Recognition of the MIB2 MIB/HERC2 domain by a helical minibinder

A loop tryptophan, offering its broad indole ring for packing, was the most distinctive residue of this site on the MIB/HERC2 domain of the rat E3 ubiquitin-protein ligase MIB2. Its partner was a 70-residue minibinder. All structures were predicted, and every binding outcome was inferred from them rather than measured.

Target sequence: MDLDPHAGVQVGMRVVRGMDWKWGQQDGGEGGVGTVVELGRHGSPSTPDRTVVVQWDQGTRTNYRAGYQGAHDLLLYDNA

Starting binder: SGVFDRLHEEYQASGGSPRAMIAAAERELRALRRAARRGFSSAAARQEYEDDRAIIFFHLSEHRKQLRRQ

The predicted pose of the binder on its target:
């Protein structure tokens, strides 16, 4: 954890599609679960601030909005 | 729509094809570099450029790695 909070999203969290999802079946379909594997950072060369990288159980790995441009592609699947 | 949306749309259309994604990201990078040669009118415009560049390089890195593993 550093100074780049992504709406409380952290590496290792389990997620499902969120209310702004528009990416079809990248998650394997509604109910598909993925794991956050990287957080974006301001000025980072890897993915921008307020985005995160998800590895979906079904195999897809790409970045998603966690507040980027006001959009939330993900919801927390496990809140423990 | 912006770079984030266009690259995700390509991902959906191509079924995540590494070659298609690299080609799309390279097209976005060329367009971004052309626009950047004009400079930036504000800090916000510079930040948008940096975000777009990061998105492009994320997709290049990920999909080039996938090609190396096939």
């Amino acid at each position: 954890m550093d100074l780049d909070p992504h709406a409380g999203v952290q590496v290792g969290m389990r997620v499902v599609r969120g209310m702004d999802w528009k990416w079809g079946q990248q998650d394997g379909g509604e109910g598909g679960v993925g794991t956050v594997v990287e957080l974006g950072r301001h000025g980072s060369p890897s993915t921008p601030d307020r985005t995160v990288v998800v590895q979906w159980d079904q195999g897809t790995r790409t970045n998603y909005r966690a507040g980027y441009q006001g959009a939330h592609d993900l919801l927390l699947y496990d809140n423990a | 729509s912006g770079v984030f949306d266009r690259l995700h749309e390509e991902y959906q259309a191509s079924g995540g094809s590494p070659r298609a994604m690299i080609a799309a990201a390279e097209r976005e990078l060329r367009a971004l570099r052309r626009a950047a040669r004009r400079g930036f009118s504000s800090a916000a415009a510079r930040q948008e450029y940096e975000d777009d560049r990061a998105i492009i390089f994320f997709h290049l890195s990920e999909h080039r790695k996938q090609l190396r593993r096939q």

The binder's first helix lay against target Trp23 and the strand around Asn63, while its third helix reached from that strand to the target loop spanning His42 to Pro48. Each design was made from, and compared with, the best so far, called the baseline.

1. The predicted effect of His8→Ala/Gln12→Arg was unfavorable for binding. Binder His8 had packed against target Trp23, Thr62 and Tyr64 and hydrogen-bonded to Gln26 and Asn63, whereas alanine reached only Lys22 and Trp23. Arginine gave up the glutamine's packing on Trp23. The lost hydrogen bonds were a likely cause, although the mutations were not separated.

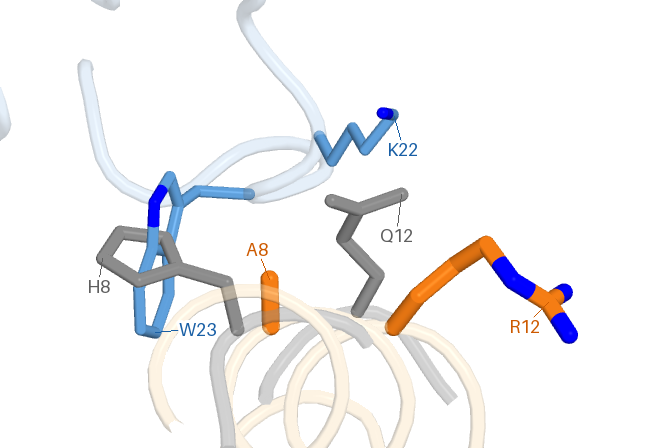
His8→Ala/Gln12→Arg near target Lys22 and Trp23, with the old binder laid onto the new pose, old side chains gray, new ones orange and target residues blue. In every panel, a dashed line is a polar contact in that particular model; a bond that most other predictions lack is treated as absent in the text.

2. With Gln47→Ile, predicted binding was essentially unaffected. Isoleucine still lay against target His42 but lost the glutamine's hydrogen bond to it, suggesting that this bond contributed little. The mutation was not kept.

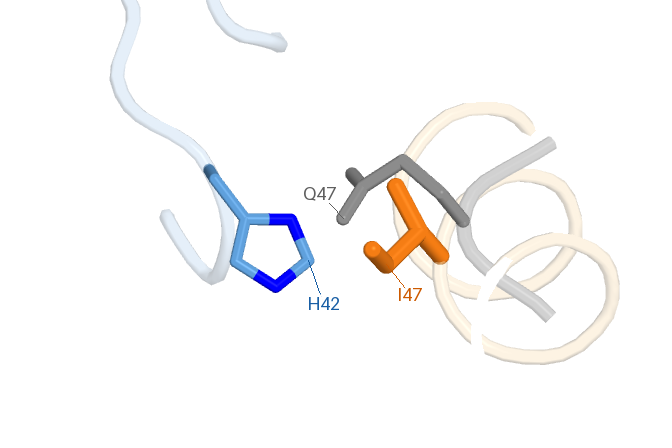
Gln47→Ile beside target His42.

3. The result of Phe58→Gln was poorer predicted binding. The ring had rested on target Val53, Thr62 and Asn63, a surface that the polar, flexible glutamine only grazed. Binder Glu62 also lost its salt bridge to target Arg61. These strands appeared to prefer a broad nonpolar partner.

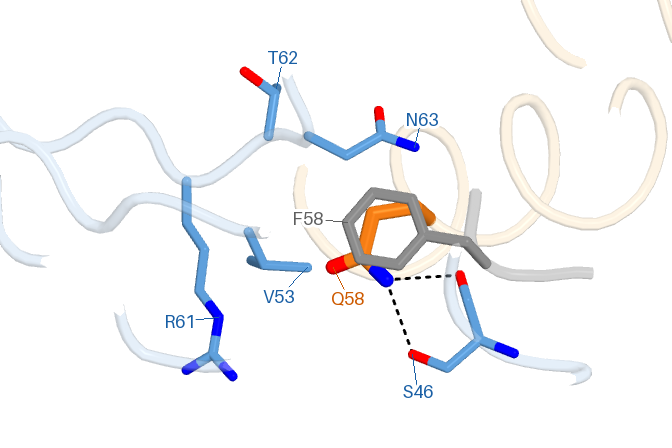
Phe58→Gln with target Ser46, Val53, Arg61, Thr62 and Asn63.

4. Gln47→Arg made little difference to computed binding. Arginine preserved the contacts with target His42 and added a salt bridge to Asp49, but it also approached target Arg50. Attraction and repulsion may have cancelled, and the baseline stood.

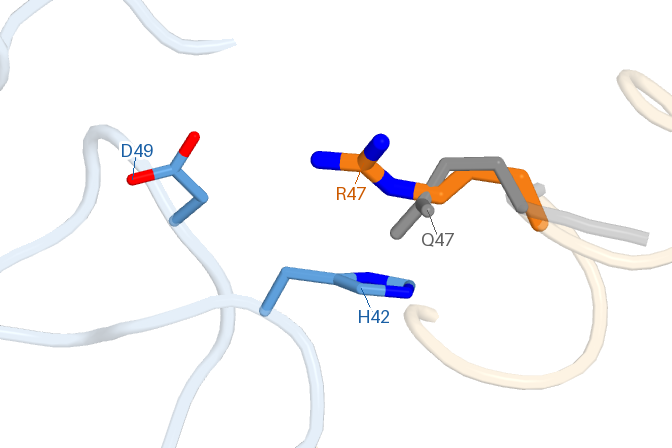
Gln47→Arg with target His42 and Asp49.

5. The predicted effect of Gln47→Arg/His59→Gln was strongly unfavorable, and the binder could not be placed reliably. Because the arginine alone had been neutral, suspicion fell on His59→Gln or the combination. Binder His59 had only brushed target Thr62 and Asn63, so its contacts did not explain so large a loss.

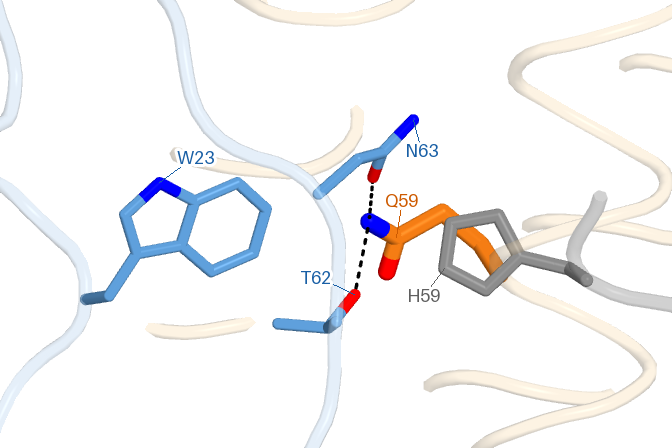
His59→Gln with target Trp23, Thr62 and Asn63.

6. With Phe58→Ser/His59→Leu, modelled binding suffered severely, and no dependable complex emerged. Serine was probably too small and polar to cover the surface around target Val53, in keeping with design 3, although the replacement of binder His59 may have contributed.

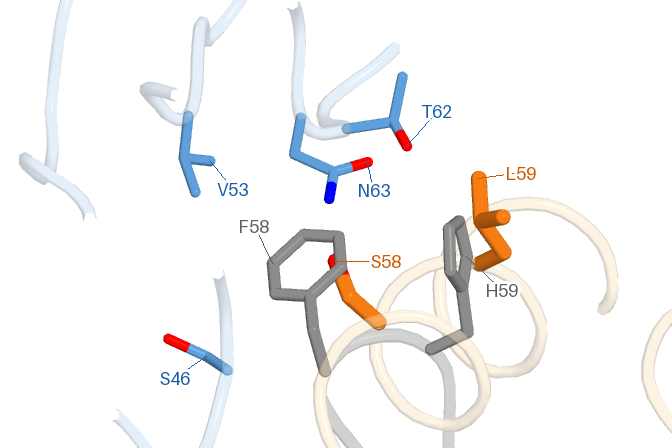
Phe58→Ser/His59→Leu with target Ser46, Val53, Thr62 and Asn63.

7. The result of Glu10→Tyr/Gln66→Arg was improved predicted binding, and both mutations entered the baseline. Neither position made steady contact with the target before or after. Binder Asp5 gained packing against target Trp23, but the contacts offered no direct explanation, and neither mutation could be credited alone.

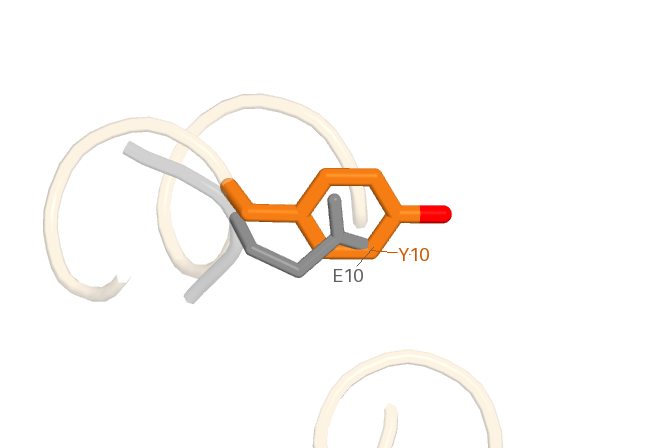
Glu10→Tyr, with no target residue close enough to be drawn.

8. Ala54→Ser made predicted binding stronger and was carried forward. Alanine had scarcely reached target Ser46, whereas serine hydrogen-bonded to the backbone of Ser44. Binder Gln47 and Glu50 also gained contacts with target His42. A small hydroxyl group suits exposed peptide groups, and it may have settled the helix against this loop.

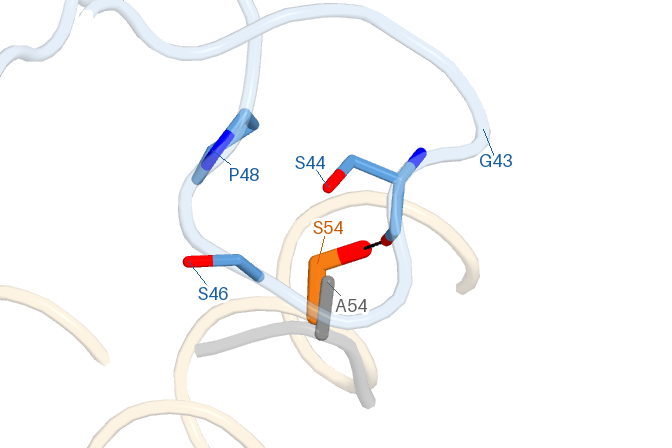
Ala54→Ser with target Gly43, Ser44, Ser46 and Pro48.

9. The computed effect of Asp5→Lys/Asp51→Asn was unfavorable for binding. In the baseline, binder Asp5 formed salt bridges with target Lys22 and Arg65; lysine removed them and put a like charge beside Lys22. Binder Asn51 kept the aspartate's packing on target Pro48 and Tyr68, leaving the charge reversal as the likelier, though unproven, cause.

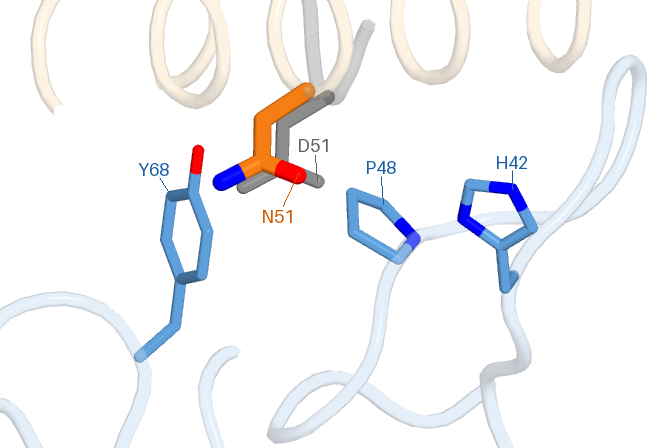
Asp51→Asn with target His42, Pro48 and Tyr68.

10. With Phe4→Met/His59→Leu, predicted binding suffered greatly, and the binder's placement became uncertain. Its Phe4 had sat among target Trp23, Thr51, Asn63, Tyr64, Arg65 and Tyr68, and its His59 had by now acquired a hydrogen bond to Asn63. Methionine lacks the flat ring and leucine the polar atoms, so either loss could have mattered.

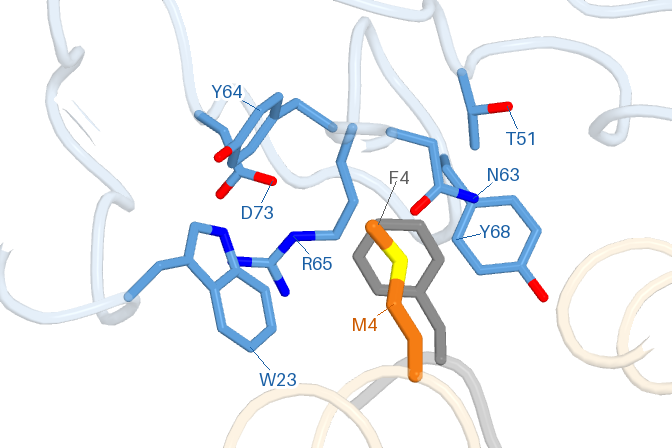
Phe4→Met amid target residues including Trp23, Asn63, Arg65 and Tyr68.

11. The result of Asp5→Pro/His8→Ala was much poorer modelled binding. The aspartate's salt bridges to target Lys22 and Arg65 vanished, as did the histidine's hydrogen bonds to Gln26 and Asn63. Proline may also have strained the first helix. New packing by binder Tyr11 and His59 against target Trp23 evidently did not compensate.

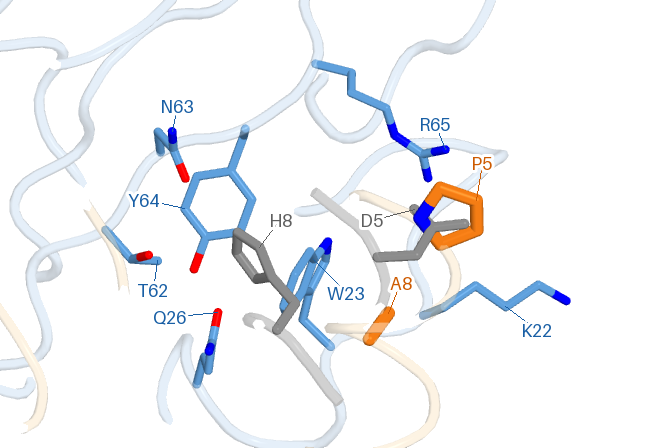
Asp5→Pro/His8→Ala with target residues including Lys22, Trp23, Gln26, Asn63 and Arg65.

12. Phe4→Tyr/Ser54→Asn made predicted binding much weaker. Tyrosine added hydrogen bonds to target Asp73 and the backbone of Asn63 and Arg65, but lost packing on Thr51 and Tyr64. Asparagine kept the bond to target Ser44, while binder Glu50 parted from target His42. The new bonds perhaps failed to repay the burial of a hydroxyl, although the larger residue at position 54 could have shared the blame.

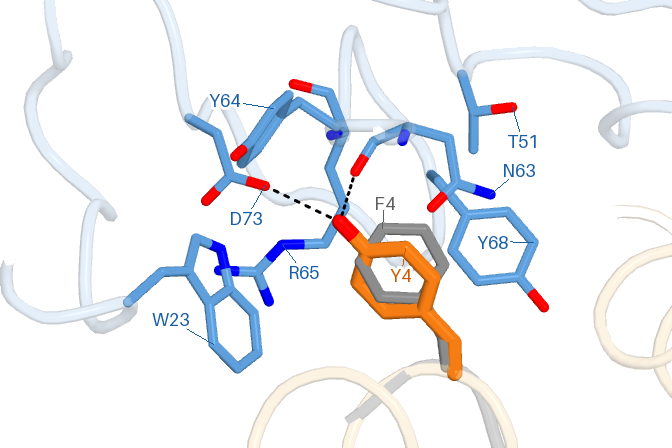
Phe4→Tyr amid target residues including Thr51, Asn63, Tyr64, Arg65 and Asp73.

13. The predicted effect of Phe4→Leu was strongly unfavorable for binding. Leucine retained only target Arg65 and Tyr68 from the ring's partners, and binder His8 lost a hydrogen bond to target Asn63. This single mutation suggested that hydrophobicity was not enough: the pocket seemed to need the size and flatness of phenylalanine.

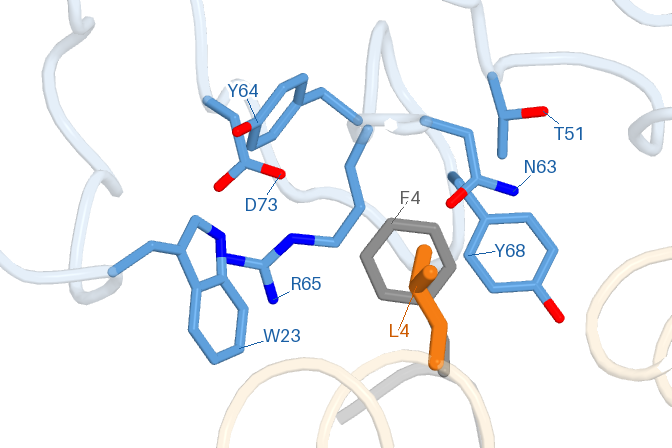
Phe4→Leu amid target residues including Trp23, Asn63, Arg65 and Tyr68.

14. With Phe4→Thr/Tyr11→Ser, computed binding suffered severely, leaving no trustworthy arrangement of the two chains. Threonine presumably left the phenylalanine pocket underfilled, while serine removed the ring that had lain against target Gln26 and Thr60. The share due to binder Tyr11 remained unknown.

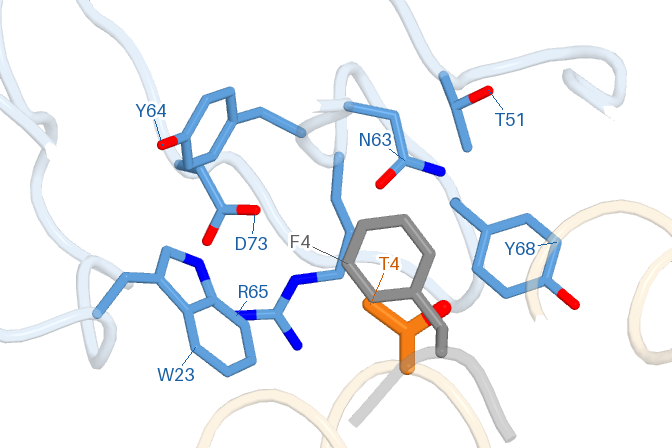
Phe4→Thr amid target residues including Trp23, Thr51, Tyr64 and Tyr68.

15. The result of Phe57→Trp/Lys65→Arg was improved predicted binding, and the pair joined the baseline. Phenylalanine had only skimmed target Pro45, whereas the larger indole packed against it, and binder Ser54 gained contact with target Pro48. Binder Arg65 came near the like charge of target Arg61, where lysine had made no steady contact. Aromatic rings pair well with proline, making tryptophan the more plausible contributor, but it was not tested alone.

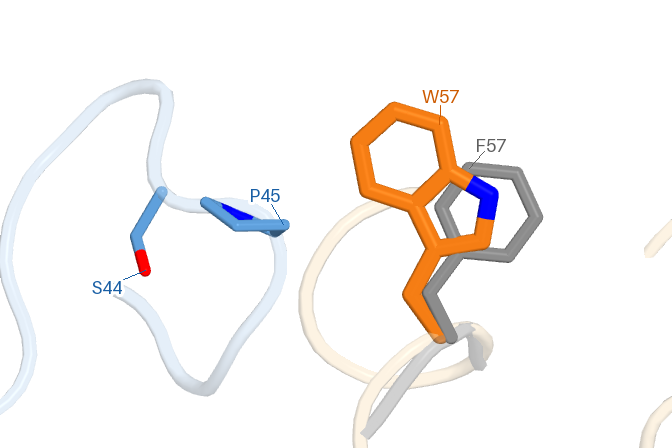
Phe57→Trp with target Ser44 and Pro45.

16. His8→Ile/Glu62→Gln made predicted binding far weaker, and the complex could not be modelled with confidence. Isoleucine could not supply the histidine's hydrogen bonds to target Gln26 and Asn63, and glutamine lacked the charge for the salt bridge to target Arg61. Both helices had probably lost a polar anchor.

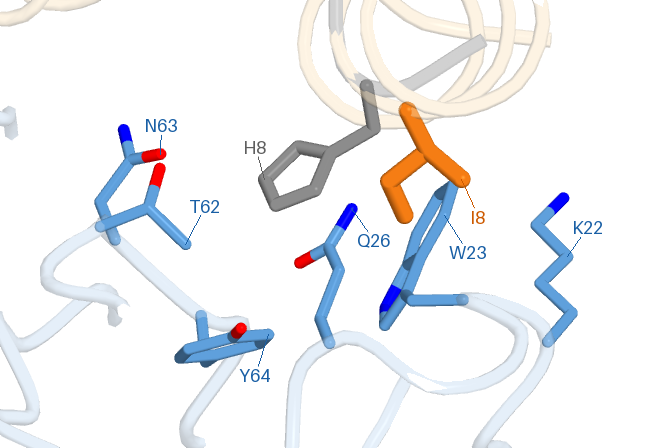
His8→Ile, with the variant laid onto the earlier design's pose, near target residues including Trp23, Gln26 and Asn63.

The best design overall was design 15, which carried Glu10→Tyr/Ala54→Ser/Phe57→Trp/Lys65→Arg/Gln66→Arg. Its predicted binding was far better than that of the starting binder, and its interface was modelled with confidence.

Final binder: SGVFDRLHEYYQASGGSPRAMIAAAERELRALRRAARRGFSSAAARQEYEDDRSIIWFHLSEHRRRLRRQ

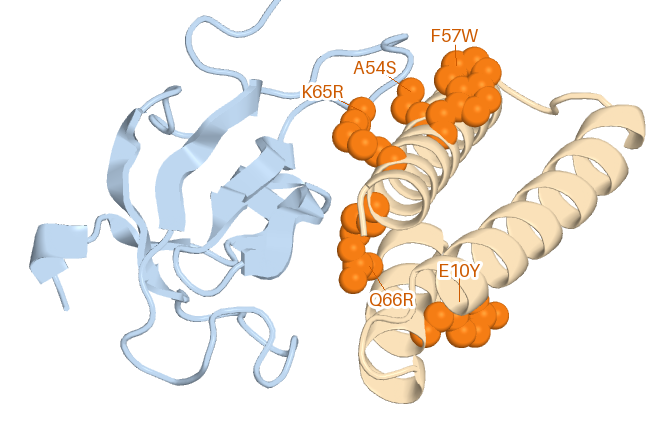
The whole final complex, with the target pale blue, the binder pale orange and the side chains that differ from the start as orange spheres.

On the first helix, the predictions favored phenylalanine at position 4, in the pocket bounded by target Trp23, Tyr64 and Tyr68. Judging from paired mutations, they also favored a hydrogen-bonding histidine at position 8 and an acid at position 5, facing target Lys22.

On the third helix, they favored an aromatic ring at position 58 over target Val53 and a small hydroxyl at 54 against the loop backbone. Less directly, they supported tryptophan at 57 on target Pro45, histidine at 59 and glutamate at 62 opposite target Arg61. Binder position 47 tolerated both nonpolar and charged replacements, while the benefit of the pair at 10 and 66 went unexplained.

The changes to avoid, by these predictions, were shrinking the aromatic anchors or making them polar, replacing either interface histidine, and putting lysine or proline at position 5. An added hydrogen bond or salt bridge did not by itself ensure better predicted binding.